The target is a dystroglycan-type cadherin-like domain-containing protein from Massilia.

Target sequence, possibly a single domain: MSLGTFTKQPIEKLDYDVLYDDWLTPGDGLGVVKVTIDKPGLTSPRQNVSSSALKVWIAGGTDGVTYKVTVTAETDDGRIKQDEFKIKVKEY

Starting nanobody binder, numbered sequentially along its chain: EVQLVESGGGLVQPGRSLTLSCAASGFTFSDDPMGWYRQAPGKQRELVAAIYGDDTDYADSVKGRFTISRDNAKNSIYLQMNSLRPEDTALYYCAAYSKLLGRSYWGQGTQVTVSS

Here is the predicted structure of the unmutated complex.
Amino acid sequence: MSLGTFTKQPIEKLDYDVLYDDWLTPGDGLGVVKVTIDKPGLTSPRQNVSSSALKVWIAGGTDGVTYKVTVTAETDDGRIKQDEFKIKVKEY
Amino acid sequence: EVQLVESGGGLVQPGRSLTLSCAASGFTFSDDPMGWYRQAPGKQRELVAAIYGDDTDYADSVKGRFTISRDNAKNSIYLQMNSLRPEDTALYYCAAYSKLLGRSYWGQGTQVTVSS
Repeated sequence: MSLGTFTKQPIEKLDYDVLYDDWLTPGDGLGVVKVTIDKPGLTSPRQNVSSSALKVWIAGGTDGVTYKVTVTAETDDGRIKQDEFKIKVKEY
Repeated sequence: EVQLVESGGGLVQPGRSLTLSCAASGFTFSDDPMGWYRQAPGKQRELVAAIYGDDTDYADSVKGRFTISRDNAKNSIYLQMNSLRPEDTALYYCAAYSKLLGRSYWGQGTQVTVSS
């Protein structure tokens, strides 16, 4: 599912939240999360995983490039959900 | 140690062609995102071309003139540069993103100079 397109400047290091409350069943929680990026240059230096939310830190990127960030979450009960968002890097 | 080594740069006249090569070692980038970036003196680094699986992306300034390709057997990517212009003068970098390791790698660059 596409979660939208966000803009950042190359020097900024920003956090993006992915919320799973509406998808998770009672008693289940987030387990393993993997973040992938579709072009070199943008990085995810840190991910903070709670039982129902993921905080994805995004850094870097090259001016004028739009990156697709894909998040694959597996729950403790073995459910898997894949979401994506785009980061448009722009120097102002 | 993961290394990306670019080659094929040089001095050429406007309107001519060059092919850049980038060979990766220390890690196999089968269908991982890879690309070519360039930086001219005094300017910001910019994307030239990217390849990820079957998908390609090009800067508007090079569309129709440059072609990125990949040879997974040689762990390499290439940039065919046709109809070169003086504004293509730059240091060209190969870059790769490892989906397995979650990080990007950069080469040291190869110089392309387009001048009469």

Every structure and binding effect described here is computed rather than measured.

Q: What happens with phenylalanine in place of the binder's Gly35 and threonine in place of Lys99? Gly35 grazes target Pro40, while Lys99 rests on target Thr36 and hydrogen-bonds through its backbone to target Lys34.

A: The calculation strongly disfavors this variant and finds no reliable binding position. Crowding near Pro40 is plausible, but the two effects cannot be separated.

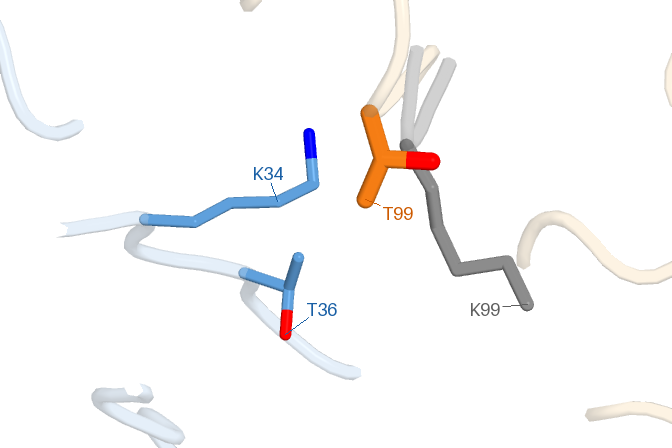
Threonine (orange) in place of Lys99 (gray), overlaid on the earlier pose beside target Lys34 and Thr36 (blue). Here and below, any dashes link polar atoms that lie close in one sampled model; the text follows the consensus of the predictions, so the two can differ.

Q: The binder's Met34 brushes target Pro40, and its Ala50 lies against target Lys39. How does it fare with phenylalanine in place of Met34 and aspartate in place of Ala50?

A: The pair is predicted to impair binding severely, leaving no dependable complex. Either the added bulk or a partly buried charge could be responsible.

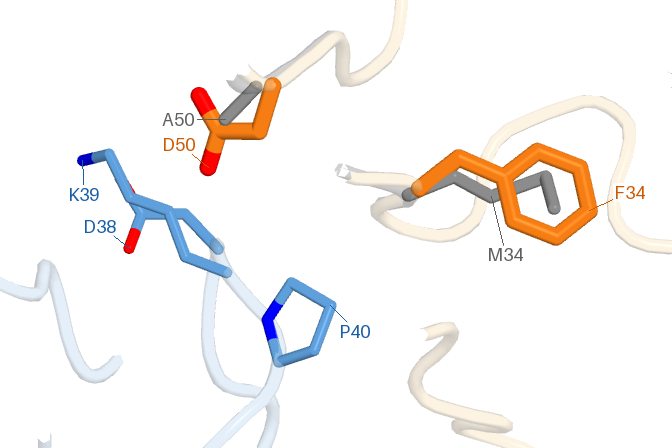
Binder Phe34 and Asp50 substitutions, overlaid on the earlier pose near target Asp38, Lys39 and Pro40.

Q: What about tryptophan in place of Ser104, a residue of the binder's CDR3 loop that contacts target Pro40 and hydrogen-bonds to the backbone of target Gly41?

A: It is heavily disfavored by the calculation, and the binder's placement becomes uncertain. The large ring probably cannot fit where serine does.

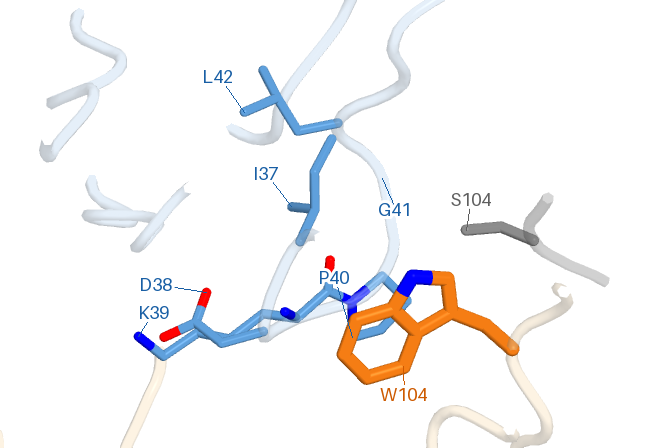
Tryptophan in place of Ser104, near target Pro40, Gly41 and Leu42.

Q: In the binder's CDR1, Pro33 sits against target Asp38 and Lys39. What does phenylalanine in its place do?

A: A large impairment of binding is predicted, with no convincing arrangement of the two proteins. Compact proline may both shape the loop and fit a space too tight for phenylalanine.

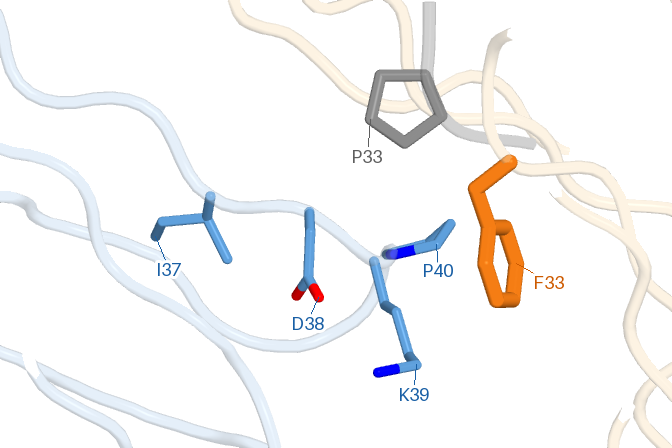
Phenylalanine in place of Pro33, near target Asp38 and Lys39.

Q: Suppose the binder has lysine in place of Tyr52, which leans on target Asp38, and tryptophan in place of Ala96, which skims target Pro40. What follows?

A: The variant is strongly disfavored by the calculation and cannot be placed reliably. Lysine could attract Asp38, but losing the tyrosine ring or enlarging position 96 may cost more.

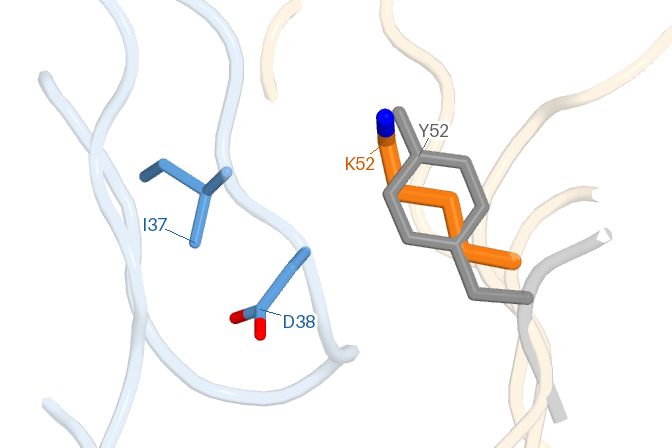
Lysine in place of Tyr52, near target Ile37 and Asp38.

Q: And arginine in place of the binder's Tyr52, against target Asp38, with leucine in place of Ser104, against target Pro40 and Gly41?

A: This is predicted to impair binding greatly, and no trustworthy complex emerges. Leucine, like tryptophan, may crowd the target loop, though arginine could also contribute.

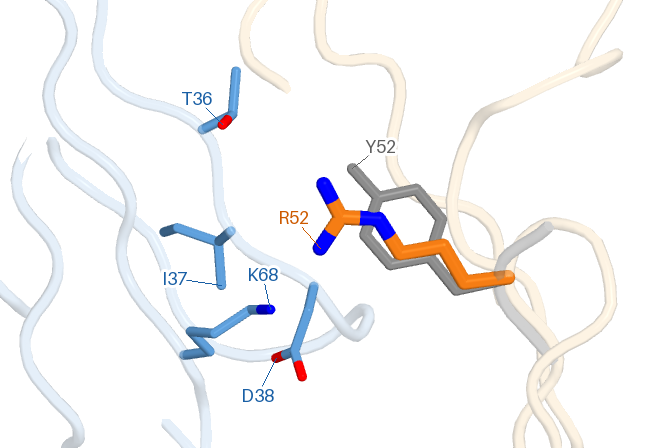
Arginine in place of Tyr52, overlaid on the earlier pose near target Thr36, Asp38 and Lys68.

Q: What is the effect of valine in place of the binder's Ala96, the CDR3 residue at the margin of target Pro40?

A: It is predicted to improve binding, and this variant becomes the current lead. Valine touches Pro40 just as lightly, so its contacts do not explain the gain.

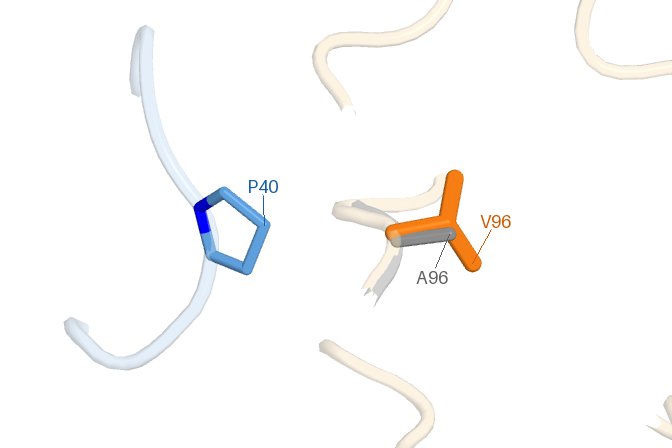
Valine in place of Ala96, near target Pro40.

Q: In the current lead, Val96 grazes target Pro40 and Lys99 rests on target Thr36. What comes of alanine in place of Val96 and glutamate in place of Lys99?

A: The calculation disfavors the pair. Both positions keep their contacts, while binder Tyr37 gains a hydrogen bond to target Tyr67 and binder Ser104 gains one to target Leu42's backbone. Giving up valine may account for some of the loss.

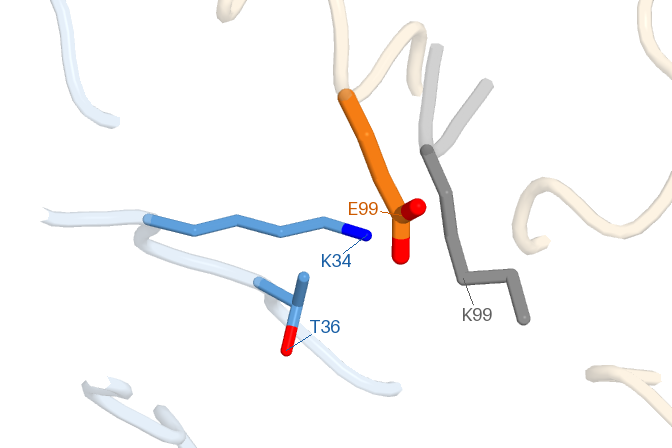
Glutamate in place of Lys99, near target Lys34 and Thr36.

Q: How does the binder respond to phenylalanine in place of Asp31, which has no lasting target contact, and arginine in place of Tyr52, on target Asp38?

A: Binding is predicted to be badly impaired, with no clear placement. Removing Tyr52 is again a suspect, although it is not isolated.

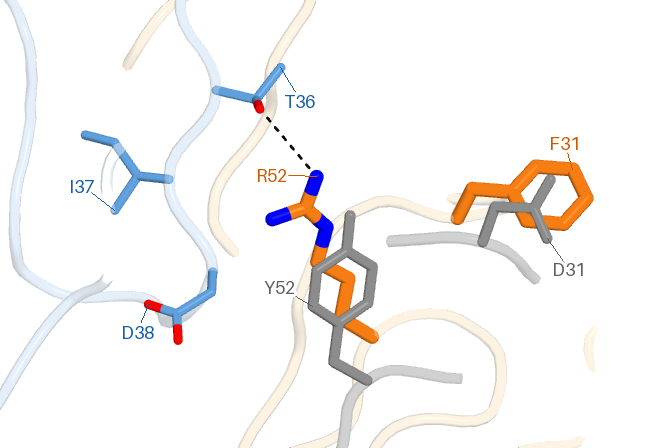
Binder Phe31 and Arg52 substitutions, with target Thr36, Ile37 and Asp38.

Q: Binder Tyr52 meets target Asp38, and binder Tyr97 covers target Thr36, Ile37 and Pro40. What about tryptophan in place of Tyr52 and leucine in place of Tyr97?

A: The calculation strongly disfavors them and settles on no reliable complex. Tryptophan may be too large, or leucine too short to span the same surface.

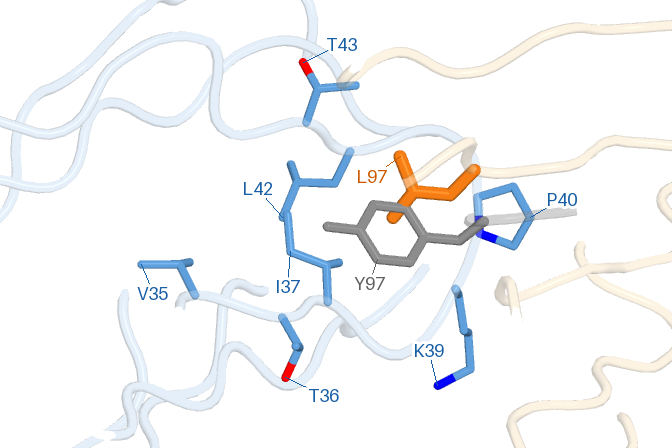
Leucine in place of Tyr97, near target Thr36, Ile37 and Pro40.

Q: What happens in the binder's CDR3 with serine in place of Lys99, which contacts target Thr36, and arginine in place of Gly102, which has no consistent partner?

A: The variant is favored by the calculation and becomes the current lead, retaining Val96. Ser99 only brushes target residues 34 to 36, while Arg102 lies against target Pro45. Binder Tyr97 gains contact with target Thr43 and a hydrogen bond to target Ser44's backbone. Binder Tyr37 bonds to target Tyr67, though Ser104 loses its bond to target Gly41. Arginine's reach may extend the interface, but either substitution could contribute.

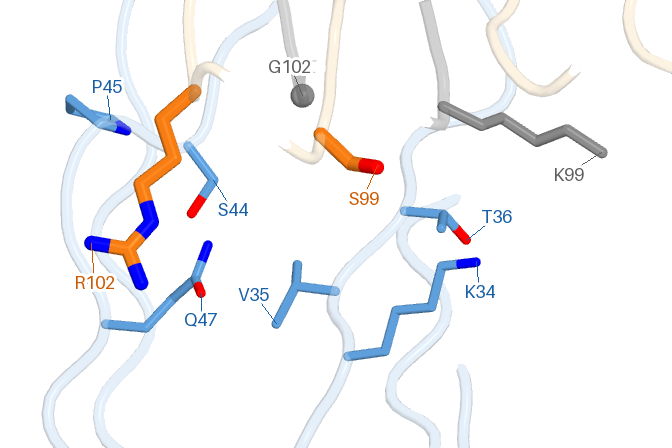
Binder Ser99 and Arg102 substitutions, near target Lys34, Thr36, Pro45 and Gln47.

Q: Binder Gly35 skims target Pro40, and binder Asp57 forms a salt bridge with target Lys39. What do isoleucine in place of Gly35 and glutamate in place of Asp57 do?

A: They are predicted to impair binding severely, leaving the binder's position uncertain. Glutamate keeps the charge, so its extra length or isoleucine's bulk is the likelier cause.

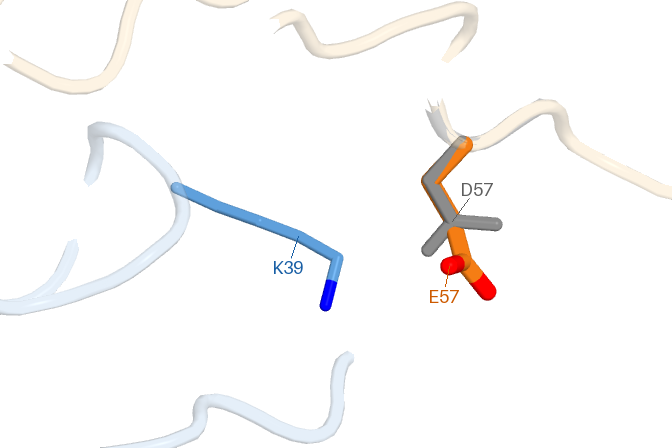
Glutamate in place of Asp57, overlaid on the earlier pose beside target Lys39.

Q: What about valine in place of the binder's Ser99, which lightly touches target Lys34, Val35 and Thr36?

A: It is heavily disfavored by the calculation. Valine settles against Thr36, and binder Ser104 regains its hydrogen bond to target Gly41, so the contacts offer no clear explanation.

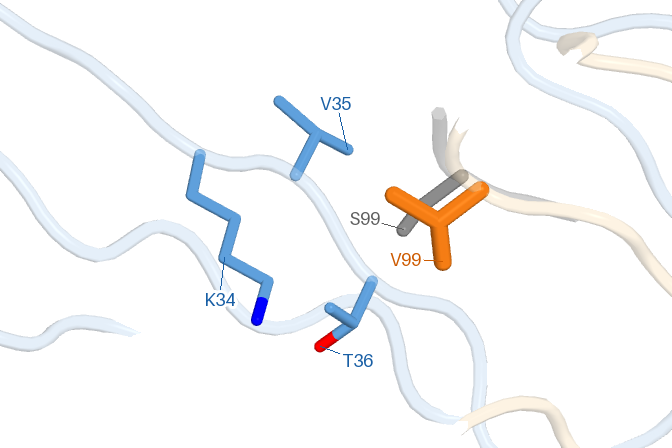
Valine in place of Ser99, beside target Lys34, Val35 and Thr36.

Q: Binder Pro33 rests on target Asp38 and Lys39, and binder Ser104 now grazes target Gly41, Leu42 and Thr43. How do phenylalanine in place of Pro33 and threonine in place of Ser104 fare?

A: The prediction is greatly impaired binding, without a dependable complex. Phenylalanine alone had this effect earlier, so the result says little about threonine.

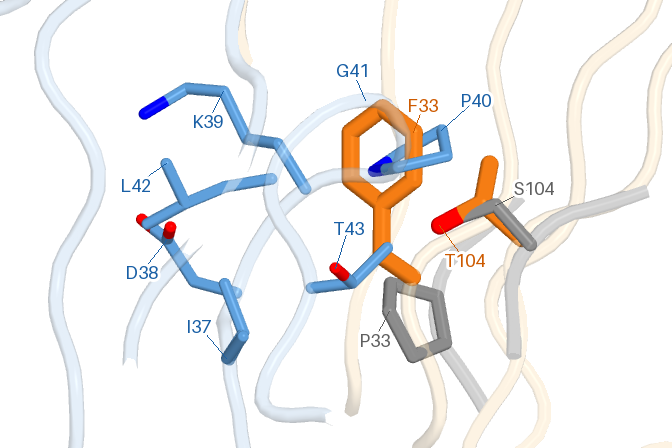
Binder Phe33 and Thr104 substitutions, overlaid on the earlier pose along target Ile37 to Thr43.

Q: Suppose the binder has alanine in place of Val96, which brushes target Pro40, and alanine in place of Arg103, which makes no regular target contact. What follows?

A: The pair is predicted to improve binding and is carried into the current lead. Ala96 still brushes Pro40, Ala103 grazes target Thr43, and binder Ser104 gains a hydrogen bond to Thr43. Since valine was favored earlier, removing Arg103 may be what helps, perhaps by letting the loop settle, but that is not isolated.

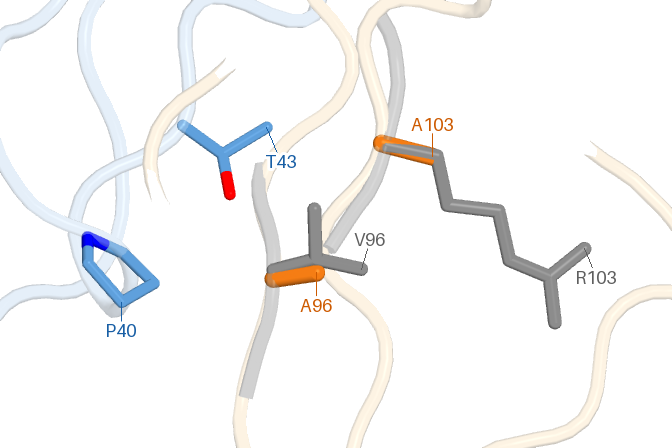
Alanines in place of Val96 and Arg103, near target Pro40 and Thr43.

Q: Binder Ser99 skims target residues 34 to 36, while binder Arg102 lies on target Pro45 and hydrogen-bonds to target Gln47. What comes of glutamate in place of Ser99 and glycine in place of Arg102?

A: The calculation strongly disfavors this variant. Glu99 forms a salt bridge with target Lys34, but Gly102 scarcely reaches the target, and binder Tyr97 and Ser104 lose their hydrogen bonds to target Ser44 and Thr43. These losses may outweigh the new charge pair.

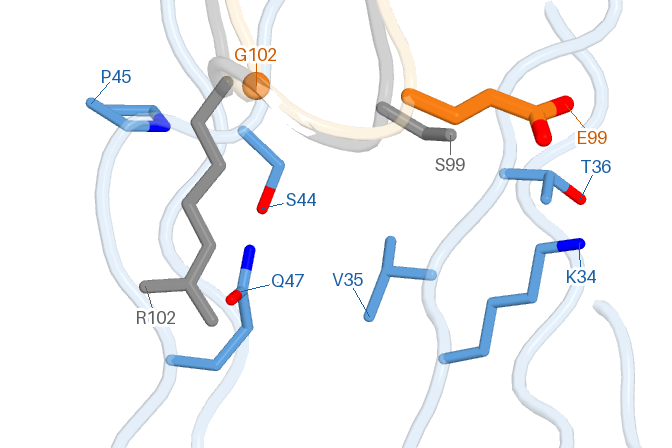
Binder Glu99 and Gly102 substitutions, near target Lys34, Thr36, Pro45 and Gln47.

Q: In the binder's CDR2, what is the effect of aspartate in place of Ala50, against target Lys39, and lysine in place of Tyr52, against target Asp38?

A: A large impairment of binding is predicted. Asp50 makes a salt bridge with Lys39, but Lys52 merely rests on Asp38. Binder Asp57 loses its packing against Lys39, and binder Tyr97 loses its contact with target Pro40 and its bond to target Ser44. The new charges may shift the binder out of a closer fit.

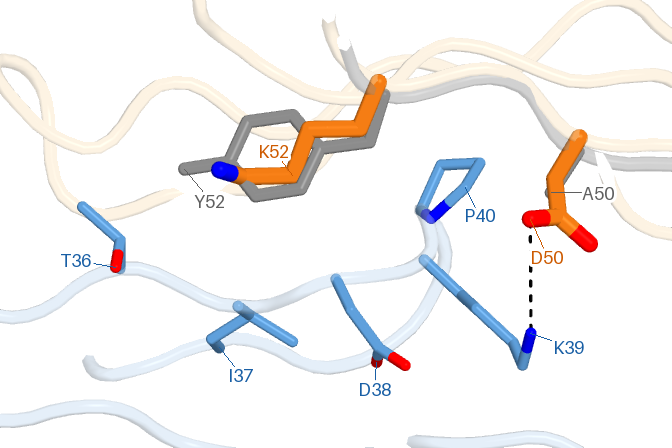
Binder Asp50 and Lys52 substitutions, near target Asp38 and Lys39.

Q: Binder Tyr97 contacts target Ile37, Pro40 and Thr43 and hydrogen-bonds to target Ser44's backbone. What does methionine in its place do?

A: It is predicted to impair binding greatly. Methionine keeps Ile37 and Pro40 but loses Thr43 and Ser44, suggesting that tyrosine's ring and hydroxyl supply more than hydrophobic contact.

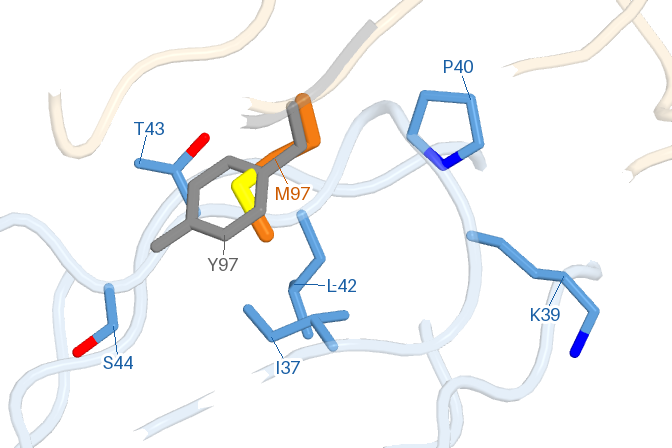
Methionine in place of Tyr97, near target Ile37, Pro40, Thr43 and Ser44.

Q: What happens with only isoleucine in place of the binder's Gly35, at the edge of target Pro40?

A: The calculation heavily disfavors it and cannot position the binder reliably. As with phenylalanine, the side chain probably fills space that Pro40 needs.

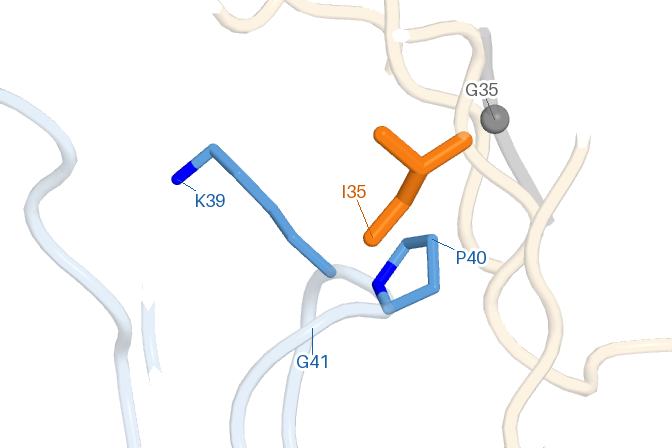
Isoleucine in place of Gly35, overlaid on the earlier pose near target Lys39, Pro40 and Gly41.

The best design overall has serine in place of Lys99, arginine in place of Gly102 and alanine in place of Arg103, with position 96 back to alanine. The calculation strongly favors it over the start and models its interface confidently.

Final sequence: EVQLVESGGGLVQPGRSLTLSCAASGFTFSDDPMGWYRQAPGKQRELVAAIYGDDTDYADSVKGRFTISRDNAKNSIYLQMNSLRPEDTALYYCAAYSSLLRASYWGQGTQVTVSS

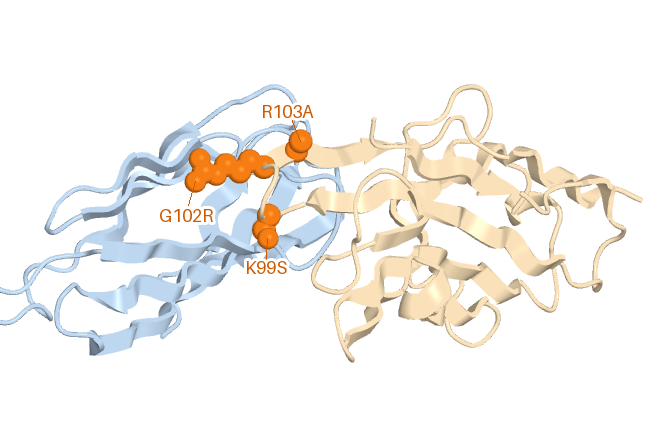
The final complex, with the target pale blue, the binder pale orange and side chains that differ from the start as orange spheres.

The predictions favor a binder that fits closely around target Asp38 to Pro45. Target Pro40 is enclosed by binder Pro33, Tyr37, Ala95 and Tyr97, with framework Tyr37 hydrogen-bonding to its backbone and to target Tyr67. Target Lys39 lies against binder Leu47 and Ala50 and pairs with acidic Asp57, while binder Tyr52 covers target Asp38. In CDR3, the favored combination is tyrosine at 97, serine at 99, a long arginine at 102 reaching target Pro45 and Gln47, alanine at 103, and a small hydrogen-bonding serine at 104.

The predictions disfavor bulk at binder positions 33, 35 and 104, valine at 99 and methionine at 97. Every variant replacing Ala50 or Tyr52 is also disfavored, though each carries another substitution. They favor preserving the fit around the target loop over adding a salt bridge at its expense.